Minibinder variants against Pyrococcus abyssi methylated-DNA--protein-cysteine methyltransferase

An arginine on a helix of this DNA repair enzyme stands out: two aromatic side chains of the starting 69-residue minibinder lie against it. Every structure and binding verdict here comes from computation, with no experiment behind it.

Target: MLSCESFKIKGREIIICVIWEEGIQGIVYSLDGREFLEKQLSRLISMLNKRGVSLSLKERHSKYPELVFNVLTGKISNEEGFEELSLEGLTDFEIRVYSWLVKNVKRGEVITYGKVAKELKTSALAIGGAMKRNPYPIVVPCHRVVGKKDPWLYTPKPEYKKFLLEVEGWTS

Starting binder: NKRDSPYNDWMSEDSDANFDKEGLANAIIQAIRNGGSPDVIEIAIRYLARVSKDPELFRRIEEALRANQ

Predicted starting complex, target first:
């Protein structure tokens, strides 16, 4: 299924699309209108298919776009949102990383790639790979994982990461 | 200080050349066979056409569309 909904936050329009079946299979959003959203949606579809996730992509209204928006605004916790995820196509490592982030890095906080790697007894490279592969932005708070010297270093759309952190009350 | 990670956040570097074009074509074909939304399928086809000139991918998609009619 695919559900999309627009919301207003901080004087901006955000469009949230959720791919789902019995749970959330993936999330995309856009602060830059539908053309950018459609690009992100196409990229998510490709990634989920490559991971062996079964996709129907029938359009249907659901609770999921609003649920994701409520995580963004802090109305519900990241942990509550995480319970709605299907986790289909994730590795055991990815589940371990994402569940650790949701539990240990609170709204309005940040952590470095190196610190996460140390806590999980893995490499910063492996953490970076898990952040890049995250199909659940907002709910799994990859935006809270930052570079040590520069939070925006190697961020292709730093304004999106900055926006999410600002909504949460964090400033660099 | 050393680089902590080569990874960007969930919004990875958007080089269309690095995108998995075959993966997207396979996803489109699967969506057609599963009775996915024609509008969603069209969105994905338009993006594939922006990033790929490979006629084999589009031939496979056209074949799936015909077989699903």
């Amino acid at each position: 299924m695919l559900s999309c909904e627009s919301f207003k936050i901080k004087g901006r329009e955000i469009i949230i699309c959720v791919i789902w079946e019995e749970g959330i299979q993936g999330i995309v959003y856009s602060l830059d209108g539908r053309e950018f959203l459609e690009k992100q949606l196409s990229r998510l579809i490709s990634m989920l298919n490559k991971r062996g996730v079964s996709l129907s992509l029938k359009e249907r209204h659901s609770k999921y776009p609003e649920l994701v928006f409520n995580v963004l605004t802090g109305k519900i916790s990241n942990e509550e949102g995480f319970e709605e995820l299907s986790l289909e196509g994730l590795t055991d490592f990815e589940i371990r990383v994402y569940s650790w982030l949701v539990k240990n890095v609170k709204r309005g906080e940040v952590i470095t790639y190196g610190k996460v790697a140390k806590e999980l007894k893995t490499s910063a490279l492996a953490i970076g790979g898990a952040m890049k592969r995250n199909p659940y932005p907002i709910v799994v708070p990859c935006h809270r994982v930052v570079g040590k010297k520069d939070p925006w270093l190697y961020t292709p759309k730093p304004e999106y990461k900055k926006f999410l952190l600002e909504v949460e009350g964090w400033t660099s | 200080n050393k680089r902590d990670s080569p990874y960007n956040d969930w919004m990875s570097e958007d080089s269309d050349a690095n995108f998995d074009k075959e993966g997207l074509a396979n996803a489109i074909i699967q969506a057609i066979r599963n009775g996915g939304s024609p509008d969603v399928i069209e969105i994905a086809i338009r993006y594939l056409a922006r990033v790929s000139k490979d006629p084999e991918l589009f031939r496979r998609i056209e074949e799936a569309l015909r077989a699903n009619q």

That arginine is target Arg43, met by binder Phe19 and Tyr47. The binder's first two helices cover the target's Glu35 to Glu59 stretch, while its long N-terminal loop reaches target Tyr154 and Pro156. Substitutions are always in the binder, and each mutant is built on and compared with the incumbent, the best design so far.

1. Our calculations indicate that p.Asn8Val + p.Asp20Ser + p.Asn34Val strongly disfavors complex formation. In the incumbent, Asn8 rests on target Tyr154, Asp20's backbone hydrogen-bonds to target Ser46, and Asn34 bonds to target Leu55's backbone. Valine cannot make that last bond, but no reliable pose emerges to assign blame.

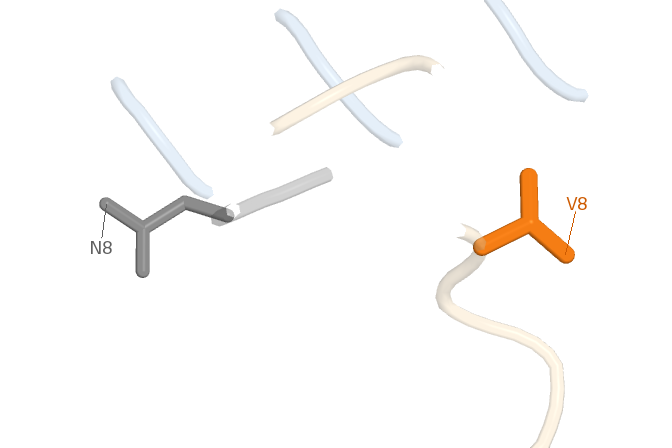
p.Asn8Val, old binder overlaid on the new pose, with the old side chain gray and the new orange; target residues, blue in close-ups, are too distant to draw. Each close-up shows one of several predicted models, with close polar atoms joined by dashes; the description keeps to bonds found in a majority of the models.

2. In silico, p.Trp10Leu + p.Gly23Asp + p.Leu24His should lower affinity sharply. Trp10 and Gly23 only graze the target, whereas Leu24 in helix 1 sits against target Ser42 and Ser46. Larger or more polar groups may fit badly between the helices, though the mutant cannot be placed with confidence.

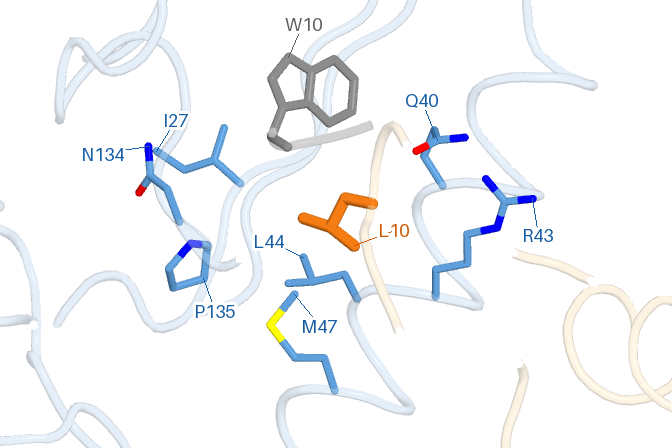
p.Trp10Leu, old binder overlaid, with target Gln40, Arg43, Leu44 and Met47.

3. Mutant p.Glu13Gln + p.Arg50Tyr; predicted binding is about the same, and the incumbent stays. Gln13 keeps the loop's contact with target Pro156 and adds a hydrogen bond to its backbone, while Tyr50 gives up helix 2's salt bridge to target Glu35. The pose shifts, and gains may offset losses.

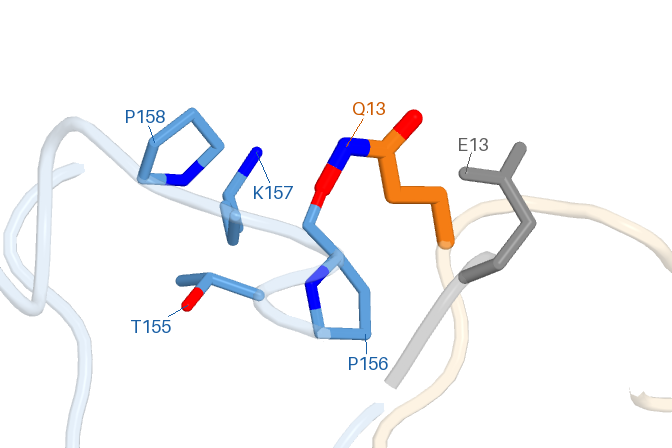
p.Glu13Gln beside target Thr155, Pro156, Lys157 and Pro158.

4. For p.Tyr7Gln + p.Ala27Phe, the computed verdict is a badly impaired binder. Tyr7 has only glancing contacts, but Ala27 in helix 1 tucks against target Ile45 and Asn49. A phenyl ring may not fit there, although no dependable pose confirms this.

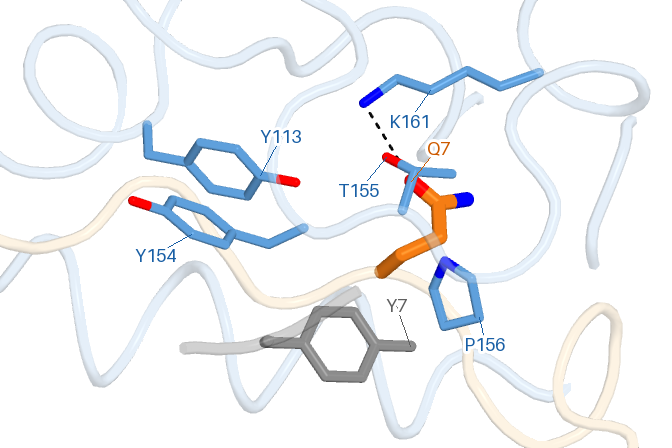
p.Tyr7Gln, old binder overlaid, with target Tyr113, Tyr154 and Thr155.

5. The model says p.Phe19Val greatly weakens the interface. Phe19, in the loop before helix 1, covers target Arg43 and Ser46, and the mutant has no convincing pose. Valine probably supplies too little surface in this background.

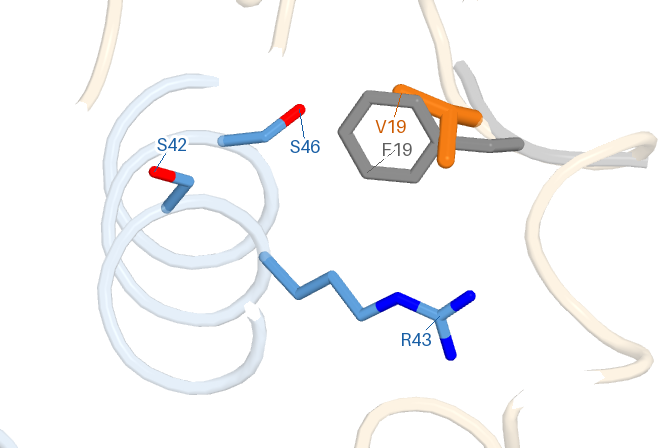
p.Phe19Val facing target Ser42, Arg43 and Ser46.

6. Our calculations indicate that p.Gln30Glu + p.Asn34Lys favors complex formation, making this the incumbent. Gln30 hardly reached the target, and Asn34 bonded to target Leu55's backbone. In a shifted pose, both new helix 1 residues hydrogen-bond to target Ser54, and Lys34 leans on target Ser56. Long polar side chains seem to suit this serine-bearing loop.

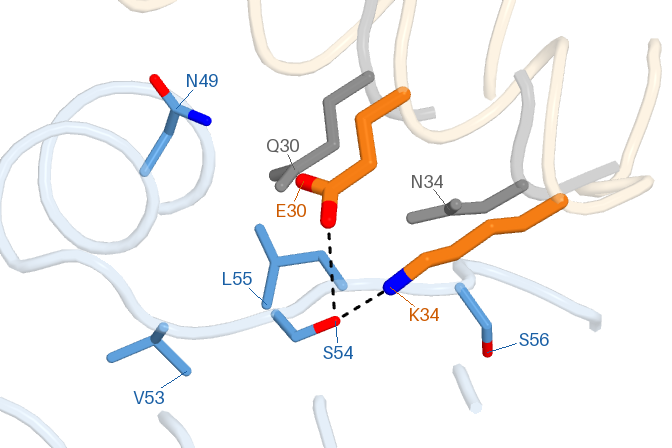
p.Gln30Glu + p.Asn34Lys along target Asn49, Ser54, Leu55 and Ser56.

7. In silico, p.Leu24Tyr + p.Ala44Ser should cost a great deal of affinity. Leu24 nestles among target Ser42, Ile45 and Ser46, while Ala44 in helix 2 skims that same Ser42. No trustworthy pose results. Both ring replacements tried at position 24 accompany large losses, suggesting a leucine-shaped space, but neither is tested alone.

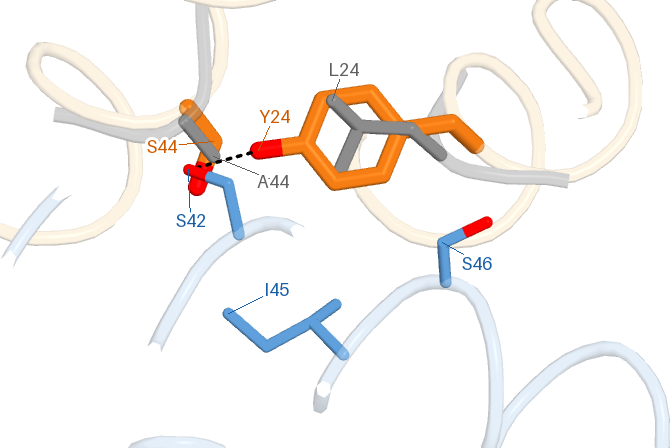
p.Leu24Tyr + p.Ala44Ser with target Ser42, Ile45 and Ser46.

8. Mutant p.Phe19Val + p.Asp39Arg; predicted binding is enhanced, and both substitutions carry forward. Asp39 in helix 2 held a negative charge near target Glu59, and Arg39 forms a salt bridge instead. Val19 keeps target Arg43 but loses Ser46. Since valine alone hurt in mutant 5, charge reversal is the likelier cause, although the backgrounds differ.

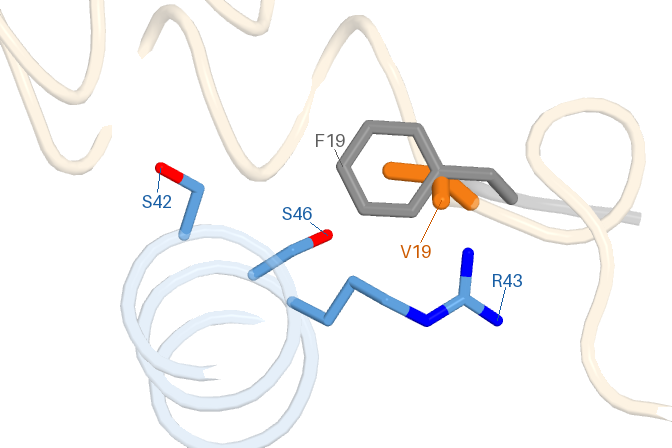
p.Phe19Val next to target Ser42, Arg43 and Ser46.

9. For p.Ser15Asp + p.Glu30Gln, the computed verdict is a slightly impaired binder. Position 15 keeps its backbone hydrogen bond to target Arg43, but Gln30 loses the bond to target Ser54. The pose also shifts, bringing binder Lys2 near target Lys132 and Arg133, where repulsion may contribute.

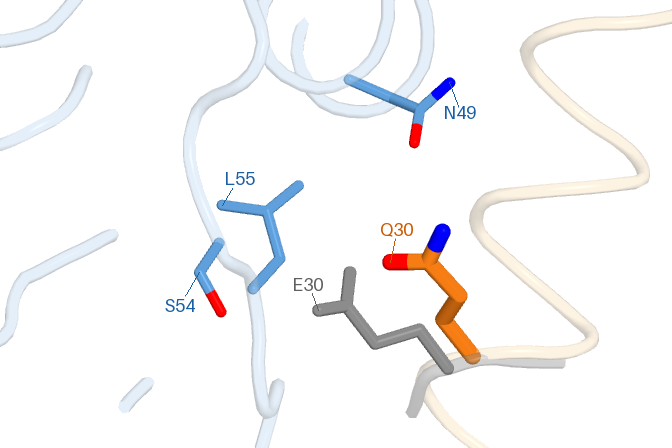
p.Glu30Gln with target Asn49, Ser54 and Leu55.

10. The model says p.Met11Trp strengthens the interface, so it becomes the incumbent. Met11 had no persistent contact, whereas Trp11 lies against target Tyr29, Pro137, Cys142 and Tyr160, with its backbone bonded to target Gln40. The broad indole plausibly anchors the loop in this largely hydrophobic pocket, and neighboring Trp10 gains target Leu44 and Met47.

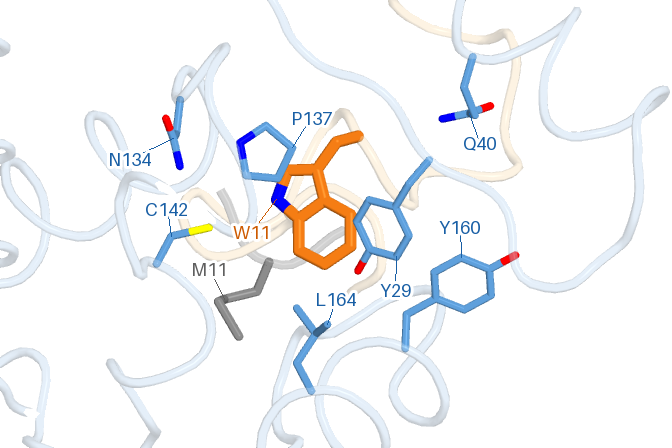
p.Met11Trp, old binder overlaid, among target Tyr29, Pro137, Cys142 and Tyr160.

11. Our calculations indicate that p.Asp14Gln + p.Ala44Thr disfavors complex formation. Loop residue Asp14 has a salt bridge and a backbone hydrogen bond to target Lys39; neutral Gln14 has only a backbone bond to target Arg43. Thr44 presses on target Ser42 and the pose moves. Either lost charge or added bulk could be responsible.

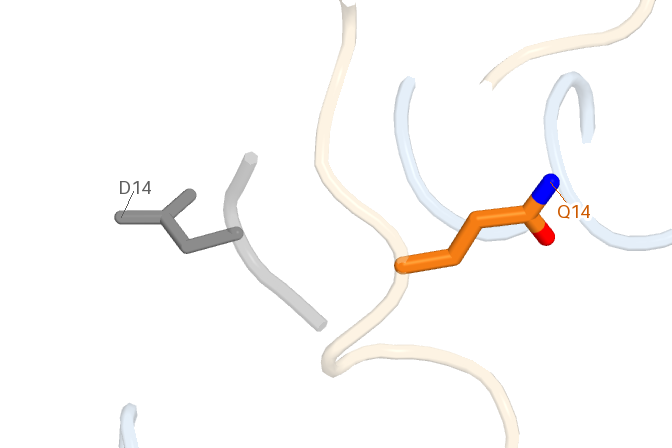
p.Asp14Gln, old binder overlaid, with no target residue near enough to draw.

12. In silico, p.Trp11Leu + p.Val19Gln + p.Glu30Val should lower affinity severely. Leu11 touches target Gln40 but loses the pocket contacts, Gln19 stays on target Arg43, and Val30 cannot hydrogen-bond to target Ser54. Loosening two separate anchors would explain the drop.

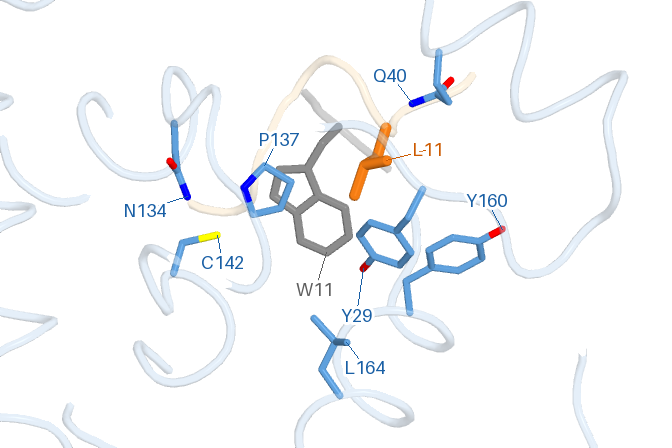
p.Trp11Leu with target Tyr29, Gln40, Pro137 and Tyr160.

13. Mutant p.Ser15Asp + p.Lys34Asn; predicted binding is diminished. Asp15 trades its backbone bond to target Arg43 for a salt bridge to target Lys132, and the shorter Asn34 lets go of target Ser54 and Ser56. In the shifted pose, Trp10 leaves target Leu44 and Met47. The new ion pair apparently cannot repay these losses.

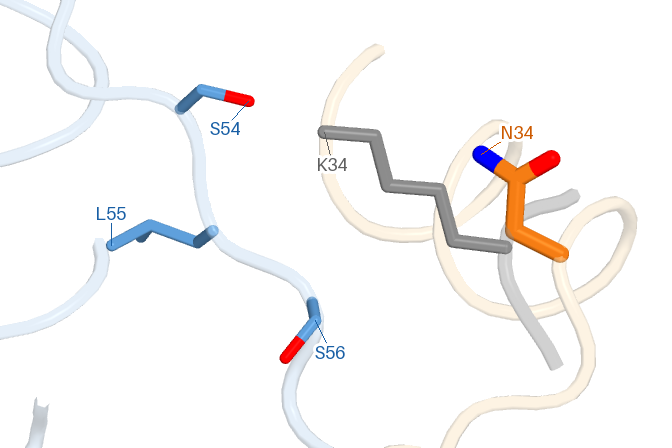
p.Lys34Asn beside target Ser54, Leu55 and Ser56.

14. For p.Lys2Arg + p.Asn8Asp + p.Ile61Val, the computed verdict is a much poorer binder. Position 2 and helix 3's position 61 have no stable target contact before or after. Asp8 loses Asn8's contact with target Pro156, and nearby loop contacts rearrange, which only partly explains so large a loss.

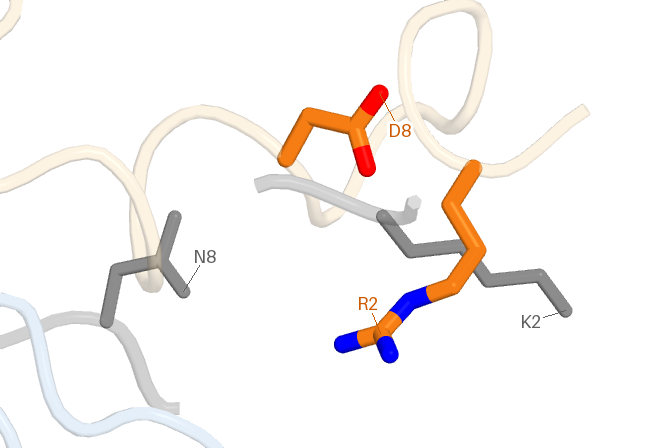
p.Lys2Arg + p.Asn8Asp, old binder overlaid, with no target residue in drawing range.

15. The model says p.Trp11Met + p.Ser15Asn + p.Gly23Ala strengthens the interface, and all three are kept. Met11 now reaches target Tyr29 and Tyr160, covering less than tryptophan, and Asn15 retains the backbone bond to target Arg43. Where Gly23 only brushed the surface, Ala23 fits against target Ser46, Asn49 and Lys50, and binder Asp20 gains a salt bridge to that lysine. Alanine may fill a gap and steady helix 1, but its share is not isolated.

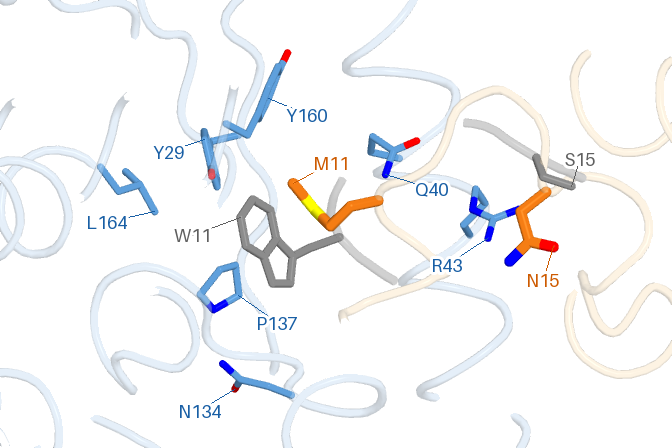
p.Trp11Met + p.Ser15Asn with target Tyr29, Gln40, Arg43 and Tyr160.

Mutant 15 is the best overall, predicted to bind far better than the start. It carries p.Ser15Asn + p.Phe19Val + p.Gly23Ala + p.Gln30Glu + p.Asn34Lys + p.Asp39Arg.

Final binder: NKRDSPYNDWMSEDNDANVDKEALANAIIEAIRKGGSPRVIEIAIRYLARVSKDPELFRRIEEALRANQ

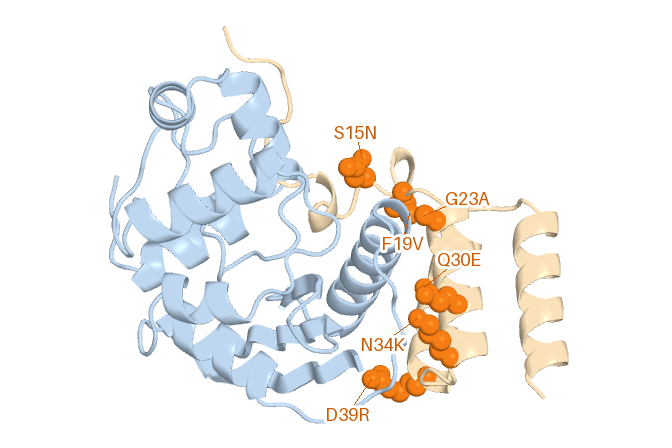
The final complex, target pale blue and binder pale orange, with side chains that differ from the start as orange spheres.

Against the target's Ser42 to Lys50 helical face, the predictions favor compact nonpolar binder residues: Ala23, Leu24 and Ala27, with Val19 and Tyr47 covering target Arg43. They favor long polar residues at binder positions 30 and 34 for the target's Ser54 loop, and arginines at 39 and 46 opposite target Glu59 and Glu38. Binder position 11 does best with a hydrophobic side chain reaching target Tyr29 and Tyr160: tryptophan wins the direct comparison, though methionine serves in the final design.

The predictions argue against rings at binder positions 24 and 27, an acid facing target Glu59, and removing Asp14's charge, though each of these cautions rests on combined substitutions.